User: One phenylalanine sits on a helix of this target, beside a methionine and near a pair of strands. What protein is it, and what is the binder?

Expert: The target is an ADP-ribosyl-(dinitrogen reductase) hydrolase from Massilia, possibly just one domain of it. The binder is a nanobody. Every structure and binding effect discussed here is computed, not measured.

User: These are the sequences, numbered sequentially along each chain rather than by an antibody scheme.

Target: MITAAEIEQCFMNREGGLCVDTRAHHLTDPLTNWFVAKTDQNRVLKIMFVPVKDGVELKSAYEATVEICRIYNKYAKP

Starting nanobody: DVQLVESGGGLVNPGGSLRLSCAASGRTSDFNVMGWFRQAPGKEREFVVAIFKGGGTLDAVSLEGRFTISRDNAKNTVYLQINSLRPEDTAVYYCASLTRPGSGNVYHFSKAAYWGQGTLVTVSS

This is the structural model for those sequences.
């Protein structure tokens, strides 16, 4: 179970950039952004959101696998 | 009390660059999320960019990467680097300390706890 507080901690704790999800079956307008970050208790999550005018709309949150972390570290743009 | 003091505004030519500064004083817990907003003549104040505690940034979708926020925690100062300036960038630029948004699946960064007085950027036409 991933709580709203954990998601907020990930936004606060993010150190890296954002990835953009351009996969055809995941296309949104604006495009979905995602990142990997840790909660305050070192739980590693992938957070997916869509930008809105002056904020974000959360789309999903998952525990990040080792492979998701590797992709994030390789492709995230600041 | 929290004070935010912007500086660095002025008149610049199109295509030029400008660096704005925001000196913050007060409780450090009030500066976990900092941001820049701008208000052009006759328009509503609009979000430009935010920087979070961990160093991550989030910018307004339409700014094409021309606006870069950074901070120096030792100086308690936030910066806005503006590149490739255009006449439509003419506005008063405000530094803000942002509160965390409310609950739900939408998080807003437009709820500032504190605002600076603003610094004017004019891009000649």
């Amino acid at each position: 179970m991933i709580t709203a507080a954990e998601i907020e901690q990930c936004f606060m704790n993010r150190e890296g950039g954002l990835c953009v999800d351009t996969r055809a079956h995941h296309l949104t307008d604006p495009l979905t952004n995602w990142f990997v970050a840790k909660t305050d208790q070192n739980r590693v999550l992938k957070i997916m959101f869509v930008p809105v005018k002056d904020g974000v709309e959360l789309k999903s949150a998952y525990e990040a696998t080792v492979e998701i972390c590797r992709i994030y570290n390789k492709y995230a743009k600041p | 009390d929290v004070q935010l003091v912007e500086s660095g505004g002025g008149l610049v030519n199109p295509g030029g660059s400008l660096r704005l500064s925001c000196a913050a004083s007060g409780r450090t817990s009030d500066f976990n999320v900092m941001g820049w907003f701008r208000q052009a003549p006759g328009k509503e104040r609009e979000f430009v960019v935010a920087i979070f505690k961990g160093g991550g940034t989030l910018d307004a979708v339409s700014l094409e990467g021309r606006f870069t926020i950074s901070r120096d925690n030792a100086k308690n100062t936030v910066y806005l680097q503006i590149n490739s300036l255009r006449p439509e960038d003419t506005a008063v630029y405000y530094c803000a300390s942002l509160t965390r948004p409310g609950s739900g699946n939408v998080y807003h960064f437009s709820k500032a706890a504190y605002w600076g007085q603003g610094t004017l950027v004019t891009v000649s036409s």

Each step mutates the parent, the best nanobody so far. How would you classify N32D/T57H/V106Q/S110E: affinity-enhancing, affinity-reducing or neutral?

Expert: Strongly affinity-reducing, by prediction. In the parent, N32 of CDR1 grazes target M12, and T57 of CDR2 makes a backbone hydrogen bond to target R14. In CDR3, V106 and S110 rest on target E57 and D54. The variant has no reliable pose. A glutamate beside the acidic D54 may be repelled, but the four mutations cannot be separated.

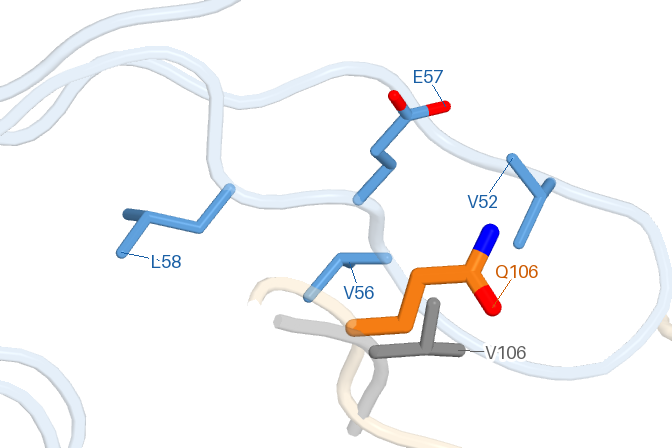
V106Q near target V56, E57 and L58, with the old side chain gray, the new one orange and target residues blue. Dashes in these pictures mark polar contacts in a single prediction; only those that persist from model to model count as bonds in the text.

User: Does the nanobody bind better with V106I/Y107F?

Expert: Yes, it is predicted to bind better, and this becomes the parent. Residue 106 leaves target E57 to pack on the helix at I7, E8 and F11. Residue 107 trades target E8 and V56, including a backbone hydrogen bond, for F11 and M12. Binder N105 also loses its backbone bond to target L58. Covering the greasy helix face with more hydrophobic side chains probably outweighs those losses.

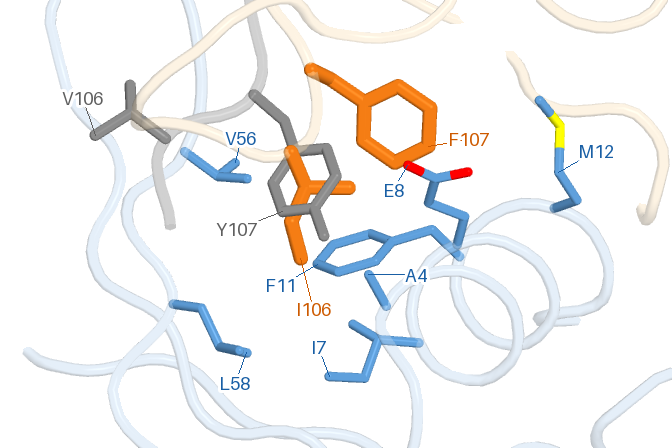
V106I and Y107F with target I7, E8, F11 and M12.

User: If it carried G56D/L58P/F109Y/S110F, would binding get stronger?

Expert: No, it is expected to weaken sharply. The parent's G56 and F109 make backbone hydrogen bonds to target R14 and D54, while its L58 packs on target F49 and its S110 on D54. No dependable pose remains. Proline could distort CDR2 and remove a hydrophobic contact, though that is only an inference.

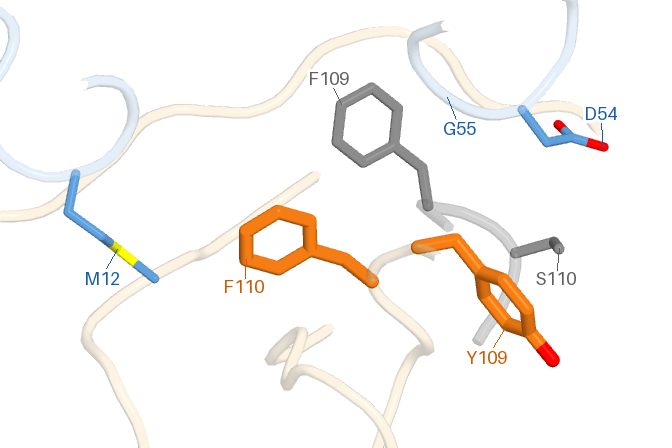
F109Y and S110F laid onto the parent's pose, near target D54 and G55.

User: Does binding get worse or better with I106M/F109L?

Expert: Much worse, most likely. The parent's I106 sits against target I7, E8 and F11, and its F109 against target D54 and G55. Both replacements are hydrophobic, yet the model finds no convincing complex, so greasiness alone seems insufficient.

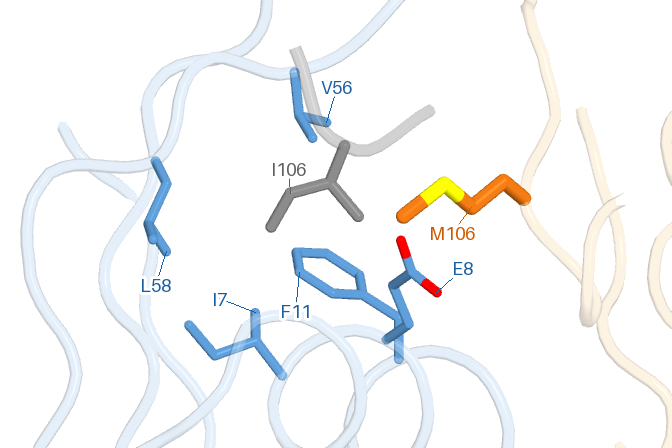
I106M laid onto the parent's pose, beside target I7, E8 and F11.

User: What do you predict K53L/R100H/P101M/F107I does to target engagement?

Expert: Probably weaker engagement. Binder residue 53 still just brushes target M12, and 101 still has no steady contact. H100 hydrogen-bonds to target E8 where R100 made a salt bridge. I107 leaves target F11 and M12 for the strand at V56 and L58, while I106 slips off F11. Binder F109 moves onto F11 and N105 regains its backbone bond, but these apparently do not compensate.

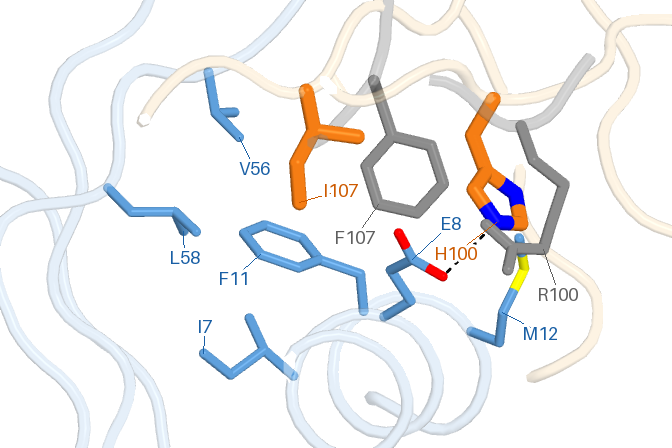
F107I and R100H with target E8, F11, M12, V56 and L58.

User: How would you classify G54S/L58I/R100S/F107E?

Expert: Neutral in the prediction, so the parent stays. The pose is different. Binder S100 loses the salt bridge to target E8, and E107 gives up target F11 and M12. Binder S54 hydrogen-bonds to E8 in place of glycine's backbone bond to M12, and I58 extends from target F49 to F11 and V56. Gains and losses may cancel.

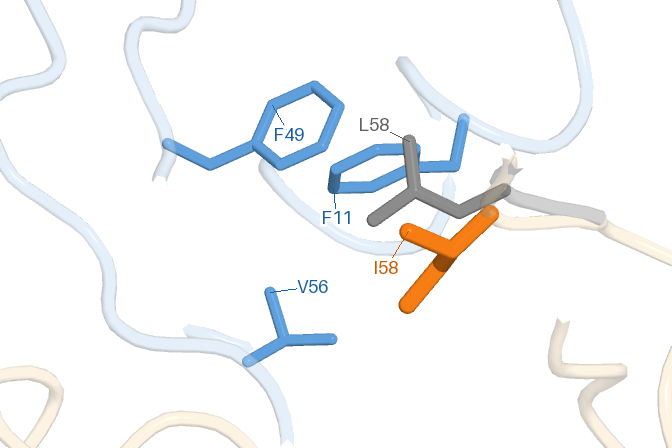
L58I with target F11, F49 and V56, the old binder laid onto the new pose.

User: Is binding better with G56T/P101I/F107Y/F109Q?

Expert: No, it is predicted to be far worse, with no trustworthy pose. The parent's P101 has no steady contact, but the other mutations alter its contacts with target R14, F11, M12 and D54 together. Tyrosine at 107 is accommodated in the starting design, so its hydroxyl alone is an unconvincing explanation.

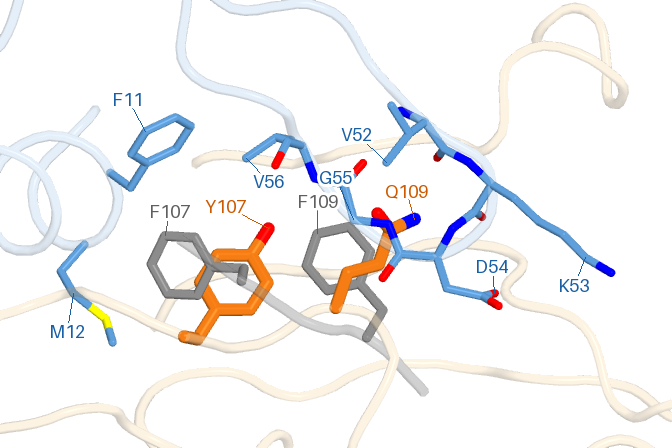
F107Y and F109Q laid onto the parent's pose, near target F11, M12 and D54.

User: Would P101N/I106F strengthen binding?

Expert: No, the model has it weakening greatly and cannot place the nanobody reliably. A phenyl ring may be too bulky where I106 meets target I7, E8 and F11. Replacing the noncontacting proline could also change the shape of CDR3.

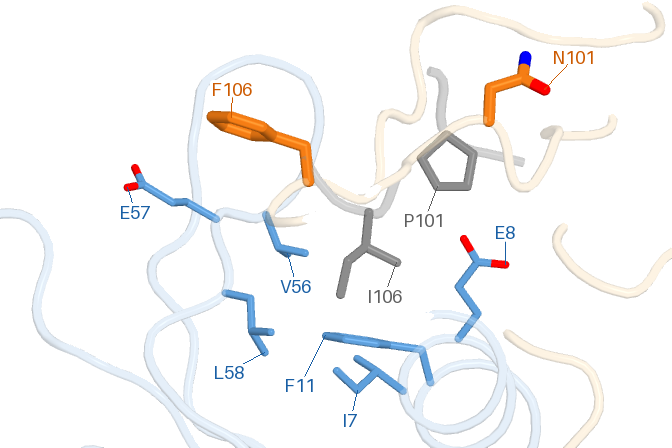
I106F and P101N near target I7, E8 and F11.

User: Worse or better with G54S/F107W?

Expert: Most likely far worse. The parent's G54 makes a backbone bond to target M12 and its F107 packs on target F11 and M12, whereas the variant has no credible pose. Serine 54 has already appeared in a neutral variant, so suspicion leans toward the larger tryptophan, although that variant docks differently.

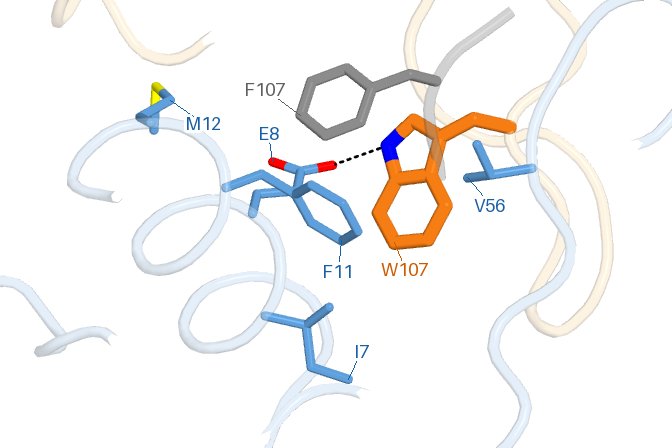
F107W beside target E8, F11 and M12.

User: What is the consequence of K53R/G56N/P101V/F109R?

Expert: Probably stronger engagement, and this is the new parent. Glycine 56 made a backbone bond to target R14, but N56 hydrogen-bonds to the backbone of target F11, M12 and R14. An amide is well suited to capping a helix end like this. Binder R53 now packs on target M12 and V101 on target E8, while R109 keeps only a light touch on target D54.

The pose shifts, bringing binder L58 onto target F11 and framework F47 and V61 onto target G55 and V52. Binder V33, G54 and T57 lose their contacts with M12 or R14. N56 looks important, but nothing isolates it.

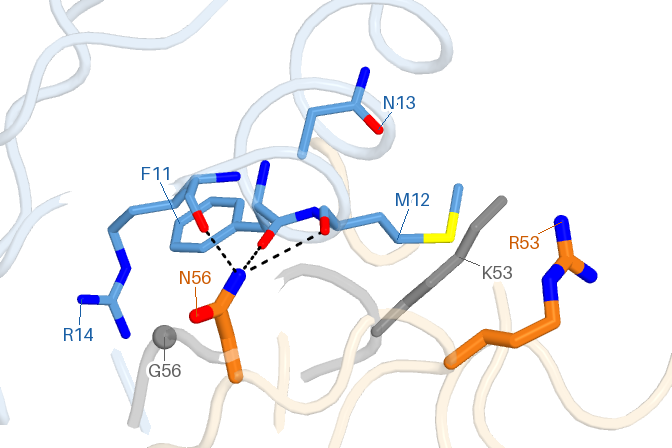
G56N and K53R with target F11, M12, N13 and R14.

User: How would you classify N56W/I106W?

Expert: Predicted to be strongly affinity-reducing, with no reliable pose. Tryptophan cannot reproduce the amide's bonds at the helix end. The parent's I106 now nestles among target F11, V56 and L58, making a backbone bond to V56, and an indole may not fit there.

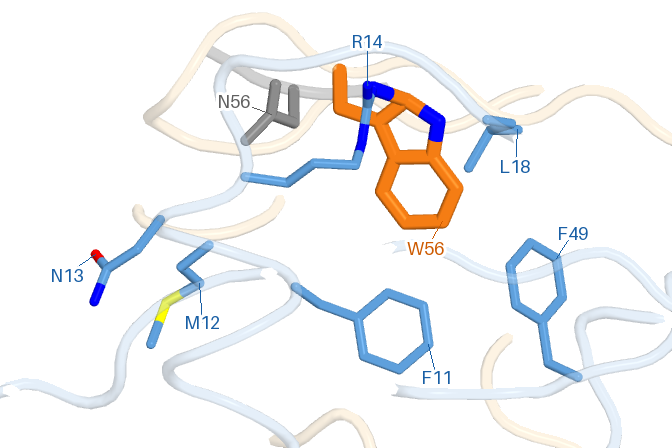
N56W near target F11, M12, N13 and R14.

User: Does it bind better with V33I/L98Q?

Expert: Yes, better by prediction, and both mutations carry forward. Their own contacts do not explain it: residue 33 only skims target E8 before and after, and 98 has no steady contact. Elsewhere, binder N32 gains packing on E8, and F47 gains a backbone bond to target K53 and packing on V56. Binder V61 loses target V52, and N105 loses target D54 and G55. The mutations may act indirectly, by resettling the loops.

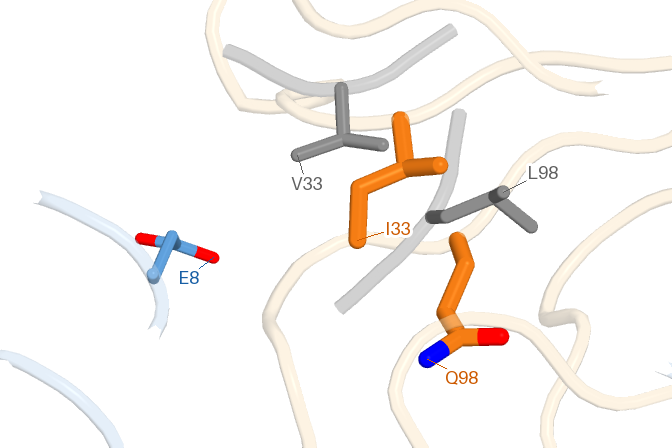
V33I and L98Q with target E8.

User: If it carried S103D/R109Y, would binding get stronger?

Expert: No, computed binding stays about the same, and the parent is kept. Residue 103 goes from no steady contact to grazing target A4. In this parent R109 forms a salt bridge with target D54, and tyrosine keeps only the backbone bond. Framework R45 picks up a salt bridge to D54 and F37 packs on it, which may make up the difference.

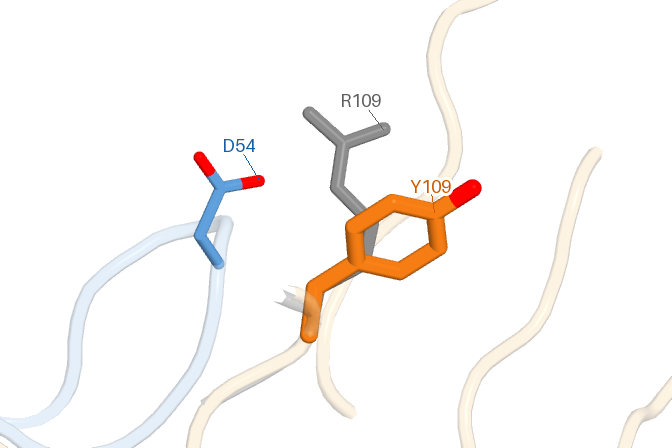
R109Y with target D54.

User: Worse or better with G104R/H108Y?

Expert: Most likely neither, so the parent stands. Residue 104 keeps its backbone bond to target L58, which needs no particular side chain. Y108 extends histidine's contact with target D54 to G55 and E57, hydrogen-bonding to the latter, while R109 stops packing on D54. The added contacts bring no net predicted gain.

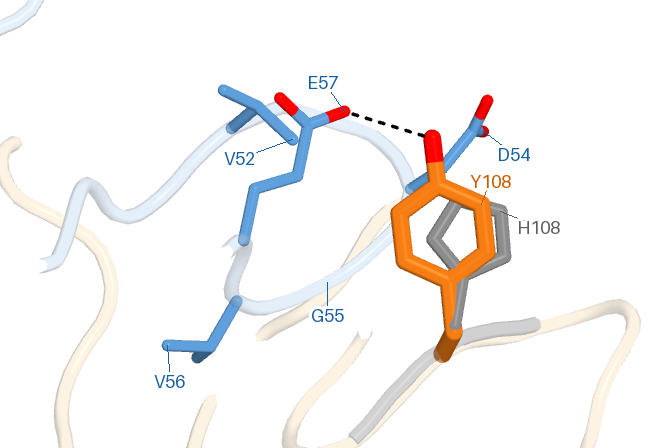
H108Y with target D54, G55 and E57.

User: What do you predict for V101L/F107Q?

Expert: Probably much weaker engagement, with no dependable pose. The parent's V101 packs on target E8 and makes a backbone hydrogen bond to it, and a longer leucine may crowd that spot. F107 now contacts target V56 through its backbone, which glutamine could also do, so the contacts leave the cause unclear.

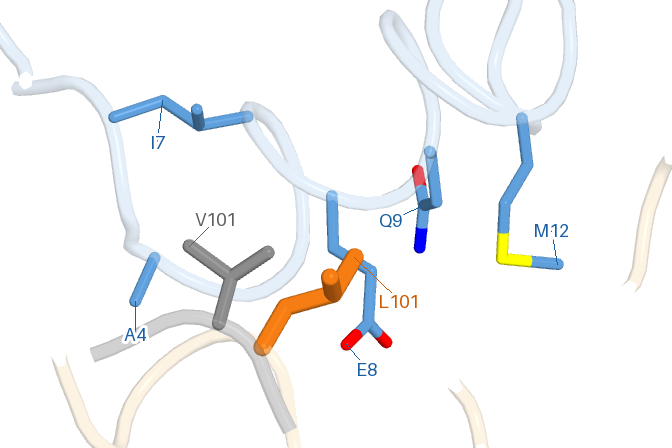
V101L laid onto the parent's pose, near target A4, I7, E8 and M12.

User: How would you classify N32D/D59K/S103R/I106L?

Expert: Strongly affinity-reducing in the model. The parent's N32 hydrogen-bonds to target E8 and packs on E8 and M12, whereas D32 puts a negative charge beside that glutamate. Repulsion is the likeliest cause, since the other mutations look mild. Residue 59 still skims target P51, the previously free 103 brushes target M1, I2 and L58, and L106 keeps isoleucine's contacts while adding target F49.

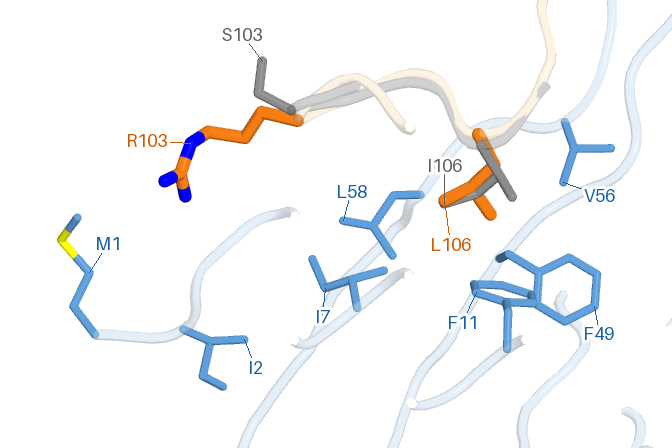
I106L and S103R with target M1, I2, F11, F49, V56 and L58.

User: Which design comes out best overall?

Expert: The one carrying V33I/K53R/G56N/L98Q/P101V/V106I/Y107F/F109R. It is predicted to bind far better than the start, with a confidently modelled interface.

Final nanobody: DVQLVESGGGLVNPGGSLRLSCAASGRTSDFNIMGWFRQAPGKEREFVVAIFRGGNTLDAVSLEGRFTISRDNAKNTVYLQINSLRPEDTAVYYCASQTRVGSGNIFHRSKAAYWGQGTLVTVSS

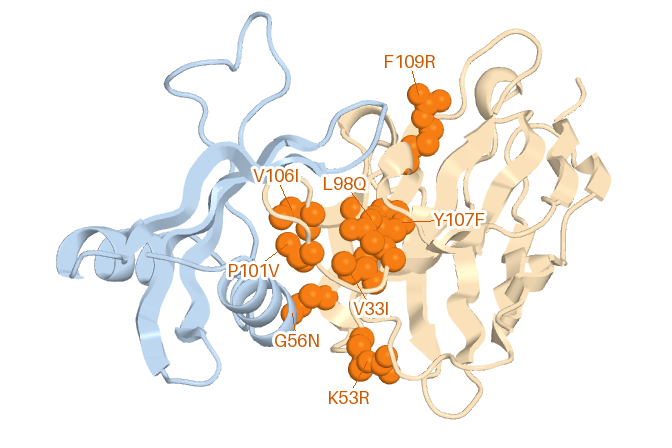
The whole final complex, with the target pale blue, the binder pale orange and side chains that differ from the start as orange spheres.

User: What does this target want from a binder?

Expert: The predictions favor hydrophobic cover for target F11, M12, F49, V56 and L58, supplied by an aromatic at binder 52 and branched aliphatic side chains at 58 and 106. Framework F47 and V61 extend that packing toward target G55, V56 and P51.

Around this patch, they favor a neutral amide at binder 56 for the helix end, and N32 and a compact V101 against target E8. CDR3 bonds to the target strand through its backbone at 104, 106 and 107, with phenylalanine the retained side chain at 107. Target D54 pairs with binder R109, though tyrosine appears tolerable when framework R45 supplies the charge.

They disfavor an acid at binder 32 beside target E8, aromatics at 106, and tryptophan at 56 or 107. Each of those comes from steps with several mutations, so they are tendencies rather than isolated effects.